Side-chain substitutions in a minibinder against a DinB superfamily protein

The target was a DinB superfamily protein from Bacteroidota.

Target sequence: MTTEFTQLFSRDLDRLQAEIQAFRKESNLWMTKGDIKNSAGNLCLHLMGNLRTYIGRNMGSYAYVRDRDAEFALKDIPAEIVLNQIKETKALVVATLTQMAPEDLEAPHKEEVFGYAMSNRYFLLHLLAHLSYHLGQINYLRRVLEE

Starting binder sequence: SEEELDRLVELIERLLERLGMNDGKANWVRQMIRSFRSVSDPETRRRIMKAIVERMADALADHLEKKAKQ

In silico complex, binder last:
Amino acid sequence: MTTEFTQLFSRDLDRLQAEIQAFRKESNLWMTKGDIKNSAGNLCLHLMGNLRTYIGRNMGSYAYVRDRDAEFALKDIPAEIVLNQIKETKALVVATLTQMAPEDLEAPHKEEVFGYAMSNRYFLLHLLAHLSYHLGQINYLRRVLEE
Amino acid sequence: SEEELDRLVELIERLLERLGMNDGKANWVRQMIRSFRSVSDPETRRRIMKAIVERMADALADHLEKKAKQ
Repeated sequence: MTTEFTQLFSRDLDRLQAEIQAFRKESNLWMTKGDIKNSAGNLCLHLMGNLRTYIGRNMGSYAYVRDRDAEFALKDIPAEIVLNQIKETKALVVATLTQMAPEDLEAPHKEEVFGYAMSNRYFLLHLLAHLSYHLGQINYLRRVLEE
Repeated sequence: SEEELDRLVELIERLLERLGMNDGKANWVRQMIRSFRSVSDPETRRRIMKAIVERMADALADHLEKKAKQ
């Protein structure tokens, strides 16, 4: 299972890299439209904080203090910083998953994020779905802003 | 100059360390410093440095405010 998770997270983080690189106007990373509350840039920062926290810190040994408010409040960050964060997060996720022992995958996740216990295996499925969900939001927002 | 930018980054890193700044805002500054060091284009480096200075000012203000409440 860790091989499949590693492959899918790696694939979707590469897709995220490509989506950020596909923005023709860097300022559009920080724009919204209509009732959309979060820009592509902020969703990307959120994904980086989310994966660093729940995979890197909680399933590995990464020393991370998350600033979730900043993920949604920061604006106009140079795209090179965002792209480097994706690269660093991908390396961290891959390293963490390849180092997991089989028993760690079946162990309860150390935080009860949804108010009930779940295995690290189940939580990884949630995190992958969460990544894909926001990746789709980023793709559509880019297409709308850059038509 | 690029040499002056490199010295400024080193100063910021020393301040983070000497002030014991290890919260999430400090993490953002350290991430941006890593990005700065990975880029060679002078214009891009200046844009990243501006982001570093802005984030460091915010992180420092927050740090000093937290210490005043202790």

All structures and binding effects described here were computed, and none was measured.

The first step introduced S35T/A51Y into the binder, and predicted affinity rose above that of the starting design. On helix 2, T35 kept the serine's hydrogen bond to target N84 and its packing against I81 and N84, while also reaching target E80. On helix 3, where alanine had touched only target P78, Y51 added contact with target I77 and a hydrogen bond to the K75 backbone. Binder R47 lost its contact with P78. Either larger side chain could have improved the fit, and the pair became the template, the design on which further substitutions were made.

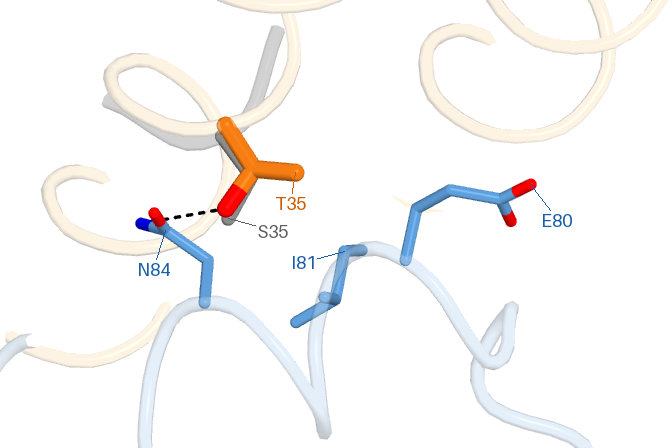
S35T beside target E80, I81 and N84, with the old side chain in gray, the new one in orange and target residues in blue. Only one of the repeated predictions is pictured each time, with dashes for its possible hydrogen bonds; the text goes by what most predictions agree on, which may be fewer bonds.

Our model estimated that the next substitution, T44A, diminished binding. T44 on helix 3 had rested against target E80, whereas the shorter alanine made no lasting contact. The hydrogen bond from binder Y51 to the target K75 backbone also disappeared, suggesting that threonine helped to seat the helix. T44 was retained.

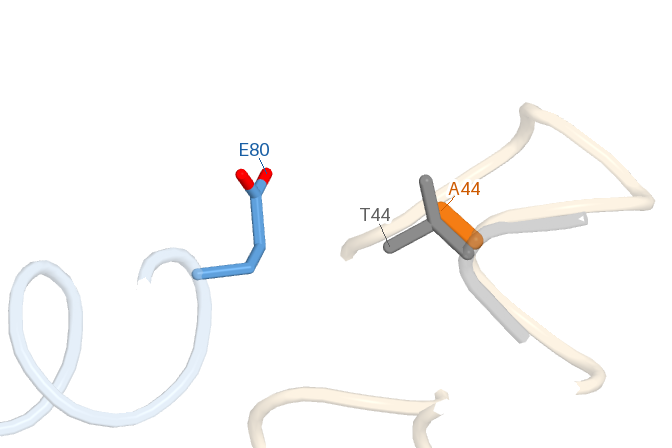
T44A with target E80.

T35S/Y51W was expected to weaken the complex greatly. No reliable binding arrangement emerged, so new contacts could not be assigned. Serine at position 35 had been accommodated in the starting design, which cast suspicion on tryptophan: it is bulkier than tyrosine, lacks its hydroxyl and may have fitted the target's K75 to P78 loop poorly. Neither change was kept.

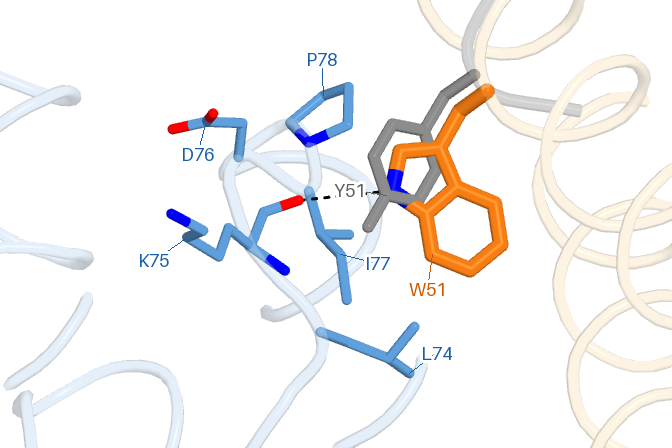
Y51W beside the target loop from L74 to P78.

D58V appeared, in the prediction, to improve binding to the target. Neither aspartate nor valine at this helix 3 position made a stable contact with it, and the only gain lay elsewhere, in packing between binder R34 and target E88. Removing a negative charge may have helped indirectly, but the contacts offered no clear explanation. V58 joined the template.

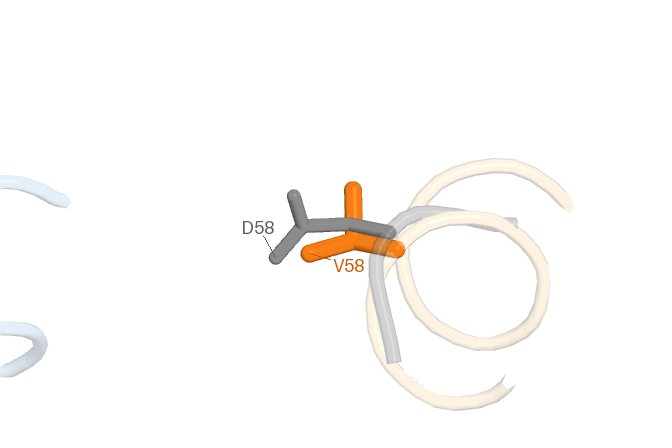
D58V, with no target residue near enough to be drawn.

M32F/R34H likely made the binder looser than the template, by the model's estimate. On helix 2, F32 lay against target I81 as methionine had. H34 still touched target E88 but replaced arginine's salt bridge with a hydrogen bond, plausibly a poorer match for a carboxylate. Nearby, binder W28 exchanged target Q85 for D67 and E71, and binder T35 lost target E80. The cost could not be divided between the substitutions, and both were dropped.

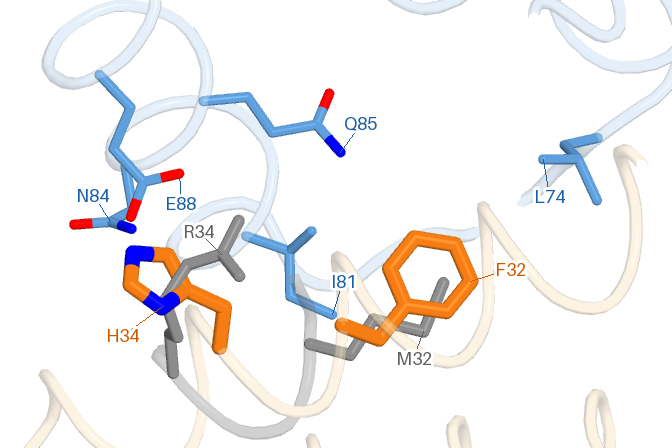
R34H and M32F with target L74, I81, N84, Q85 and E88.

The model indicated that N22F/I48K severely weakened the interface, and it could not place the binder with confidence. In the template, loop residue N22 only grazed target V65, while I48 on helix 3 sat against target P78 and I81. A charged lysine on that nonpolar patch was a plausible cause, although the phenylalanine may have contributed. The template was unchanged.

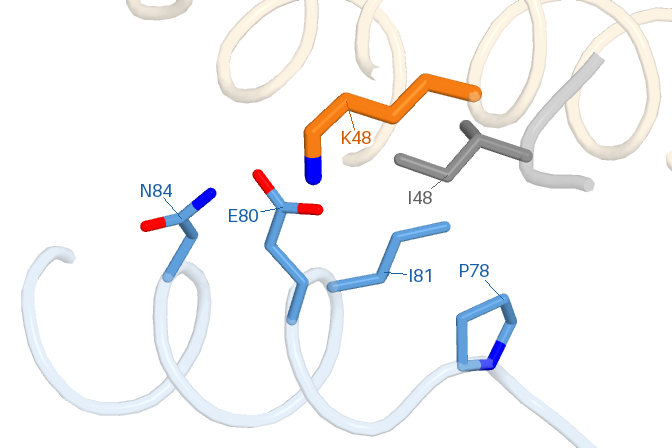
I48K with target P78, E80, I81 and N84.

Computed affinity after W28M/V39T stood about level with that of the template. W28 on helix 2 had packed against target L45, L74 and Q85, and methionine merely brushed the latter two. In the binder loop, T39 lost valine's contact with target E80. Binder Q31 also lost a hydrogen bond to target R52, and binder R34 its packing against target E88. A new salt bridge from binder K25 to target D67 may have offset these losses. The pair was not adopted.

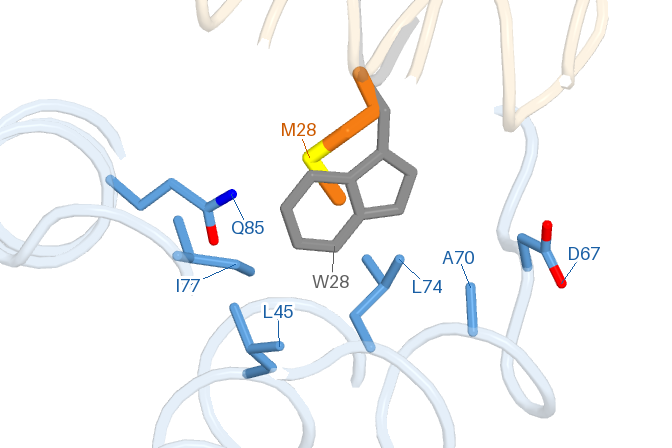
W28M among target L45, D67, A70, L74, I77 and Q85.

By our model's estimate, N22H/G24V sharply diminished binding. H22 lost the asparagine's faint contact with target V65, while V24 on helix 2 packed against target V65 and D67, which glycine had scarcely reached. Elsewhere, packing was lost between binder R34 and target E88 and between binder R55 and target L74. Added bulk at position 24 may have made a local contact at the expense of the wider fit. Both substitutions were discarded.

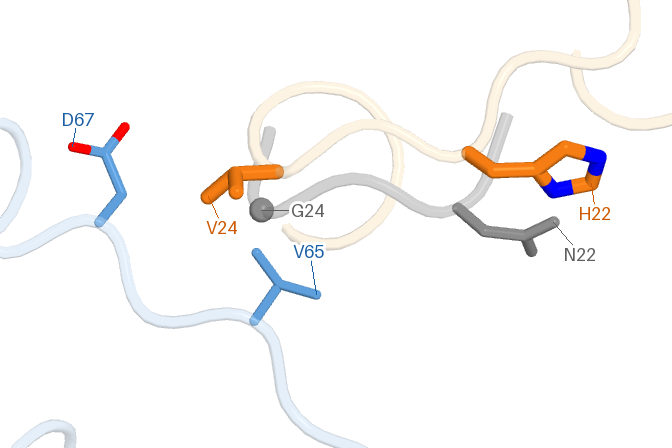
G24V and N22H with target V65 and D67.

G24K, made alone, was expected to weaken the complex. Glycine had lain close to target V65 and D67, but lysine formed no salt bridge with the aspartate or any other persistent contact, and the binder adopted a different pose. Together with the preceding step, this suggested that position 24 had little room for a side chain. Glycine stayed.

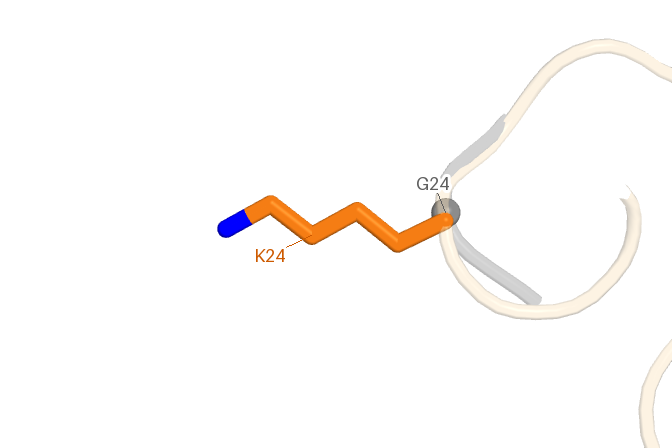
G24K, with the old binder laid onto the new pose and no target residue near enough to be drawn.

D23V/W28R appeared to impair predicted binding severely, leaving no dependable model of the complex. Loop residue D23 had made only glancing contact with target V65, whereas W28 had lain against target L45, L74 and Q85. The two leucines would be poor partners for a charged arginine, though its effect was not separated from that of valine. Neither substitution was kept.

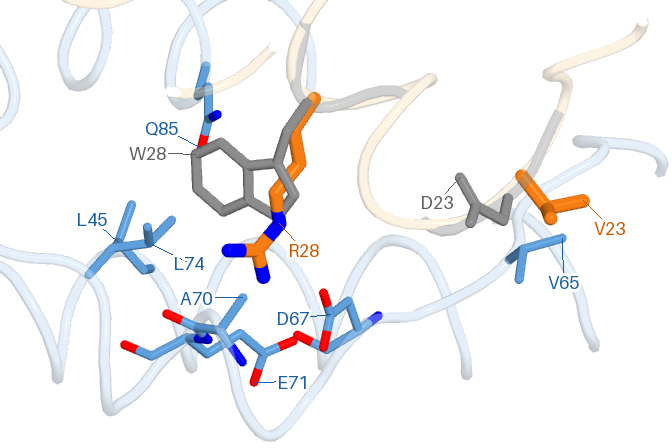
W28R and D23V laid onto the earlier design's pose, with target residues including L45, V65, L74 and Q85.

W28M/R55M likely made the binder tighter than the template, according to the calculation. M28 now settled against target A70 and L74, giving up tryptophan's packing with L45 and Q85. On helix 3, M55 maintained arginine's contact with target L74. As with W28M/V39T, binder K25 gained a salt bridge to target D67 and binder R34 lost packing against target E88. Since that earlier pair had been roughly neutral, the accompanying substitution seemed to matter, and two flexible, nonpolar methionines may have suited the target leucine well. Both entered the template.

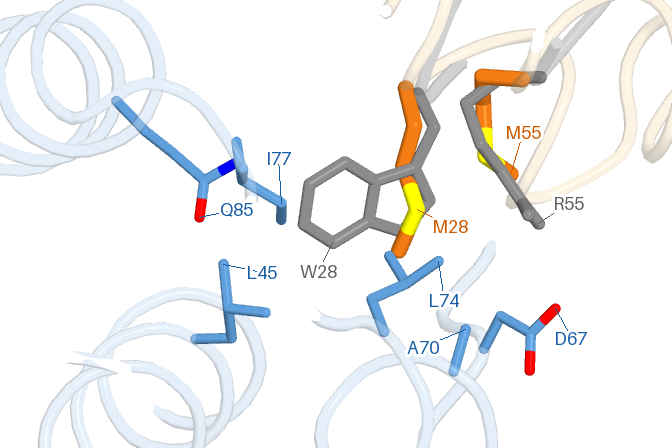
W28M and R55M with target L45, D67, A70, L74, I77 and Q85.

The model indicated that D23S/E54K strengthened the interface. S23 skimmed target V65 just as aspartate had, and position 54 on helix 3 made no sustained contact before or after, so the contacts did not explain the gain. Both substitutions shifted the binder's charge in the positive direction, which may have suited a site bearing several acidic residues. Both were carried forward.

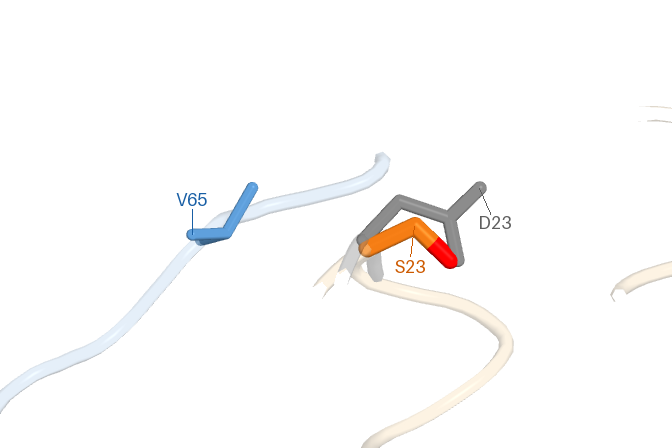
D23S with target V65.

Predicted affinity after V39L/I48E fell far below that of the template. L39 lost valine's contact with target E80, and the binder took up a different pose. E48 left target P78 and I81 to form a hydrogen bond with target N84, close to the like charge of E88. Lost nonpolar packing and charge repulsion were both plausible costs, and the pair was set aside.

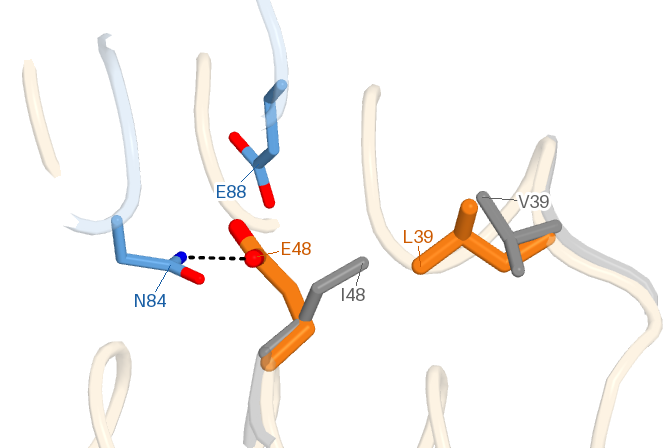
I48E and V39L with target N84 and E88, the old binder laid onto the new pose.

Our model estimated that R34P greatly diminished binding. The salt bridge to target E88 vanished, and proline hardly reached target N84 or E88. Binder Q31 switched its hydrogen bond from target Q85 to Y62, and binder V39 lost target E80. Because proline lacks the backbone amide hydrogen used in a helix, it probably disturbed helix 2 as well as removing the charge. R34 was retained.

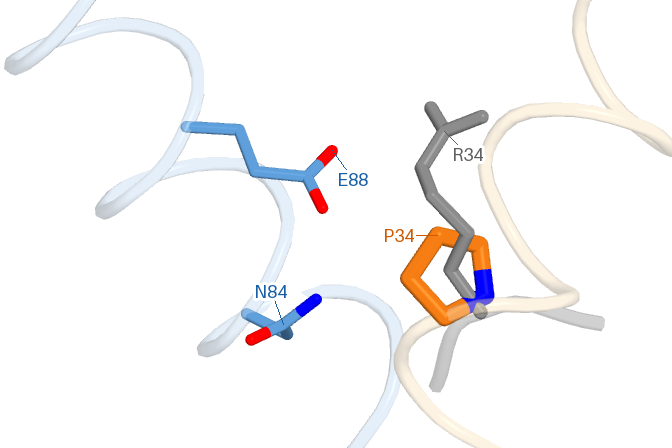
R34P with target N84 and E88.

Q31D/Y51L was expected to weaken the complex substantially. Q31 on helix 2 had packed against target Q85 and hydrogen-bonded to it; aspartate instead paired with target R52 but lay near the negative E88. L51 touched only target I77, giving up tyrosine's contacts with D76 and P78 and its bond to the K75 backbone. Binder R47 gained contact with target P78 but lost its salt bridge to E80. The new ion pair apparently could not repay these losses, and the template stood.

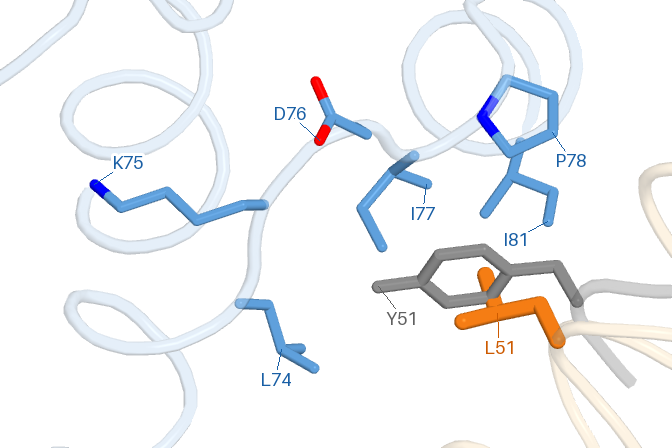
Y51L beside target L74 to P78 and I81.

S23T/I48F appeared to impair modelled binding markedly. T23 only brushed target V65 and D67, while F48 kept target I81 but exchanged P78 for E80. Binder T35 and V39 both lost contact with that glutamate, and binder M28 moved from target A70 to I77, although binder N27 gained a hydrogen bond to the target V65 backbone. The aromatic ring may have crowded its neighbours, in which case nonpolar character alone was insufficient at position 48. Neither change was adopted.

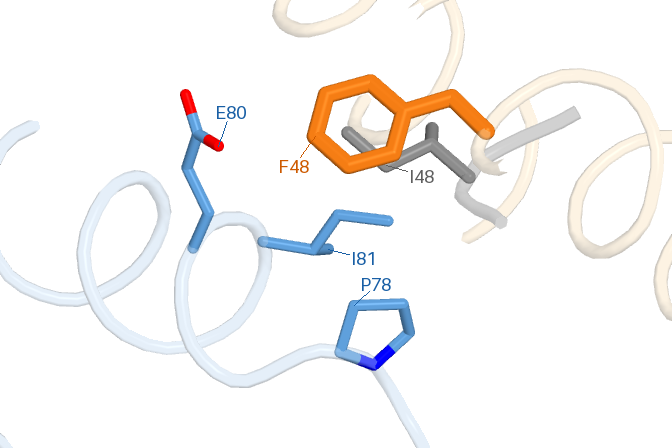
I48F with target P78, E80 and I81.

Q31W/M32F likely made the binder much looser than the template, as computed. W31 lay against target R52 and Q85 but lacked glutamine's hydrogen bond to Q85. F32 still touched target I81, and binder V39 lost target E80. The missing bond or the bulk of adjacent aromatic rings could have been responsible, and the pair was dropped.

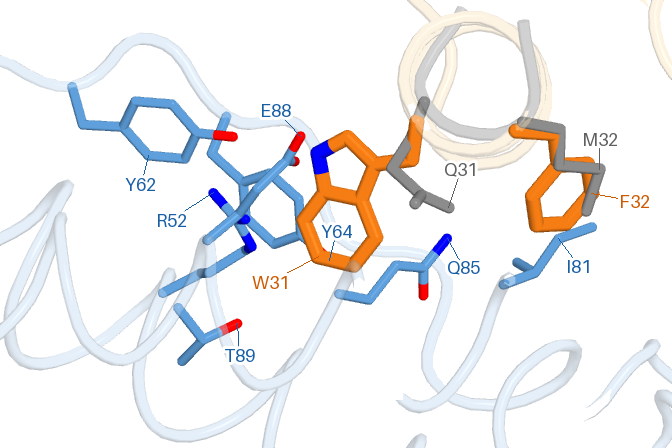
Q31W and M32F with target residues including R52, I81, Q85 and E88.

The model indicated that I48Y greatly weakened the interface. The binder changed pose, and tyrosine abandoned target P78 and I81 to lie against N84 and E88, with a hydrogen bond to target Q85. This single substitution supported what the lysine, glutamate and phenylalanine variants had suggested, that the patch suited a compact aliphatic side chain. I48 was retained.

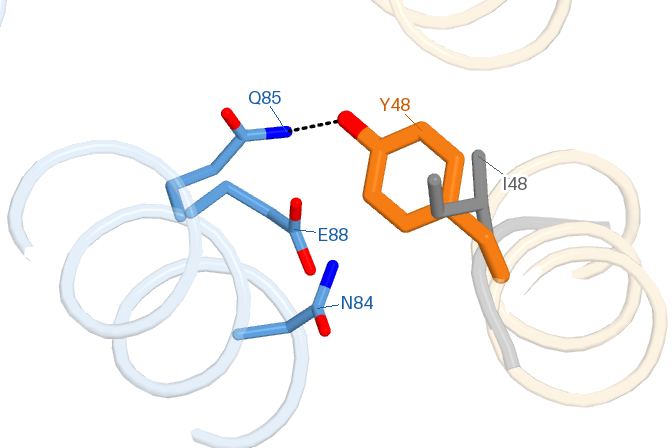
I48Y with target N84, Q85 and E88, the old binder laid onto the new pose.

The best design was the template reached with D23S/E54K, carrying D23S/W28M/S35T/A51Y/E54K/R55M/D58V in all. It was predicted to bind far better than the starting design, and its interface was modelled with confidence.

Final binder sequence: SEEELDRLVELIERLLERLGMNSGKANMVRQMIRTFRSVSDPETRRRIMKYIVKMMAVALADHLEKKAKQ

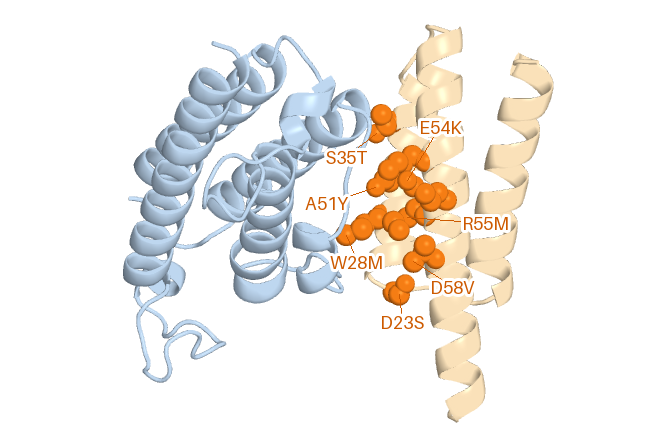
The whole final complex, with the target in pale blue, the binder in pale orange and side chains that differ from the start as orange spheres.

Overall, the predictions favored a binder whose helices 2 and 3 covered the target's nonpolar residues with side chains of moderate size: M28 against target A70 and L74, M55 against L74, M32 against I81, and I48 against P78 and I81. They also favored residues that combined packing with a hydrogen bond, namely binder Y51 along the target's K75 to P78 loop, T35 at target N84 and Q31 at target Q85. Binder V39 and T44 supplied packing against target E80. Positive side chains met the target's acids, with binder K25 paired to D67, R34 to E88, and R47 to E26 and E80. Designs that shed acidic residues at binder positions 23, 54 and 58 also fared better, although those positions gained no contacts.

The predictions disfavored tyrosine at binder position 48, proline at 34, alanine at 44 and lysine in place of G24, each tested alone. Less certainly, because the evidence came from paired substitutions, they argued against a charge or phenylalanine at 48, valine at 24, arginine at 28, phenylalanine at 32, histidine at 34, and the replacements tried for N22, Q31 and Y51.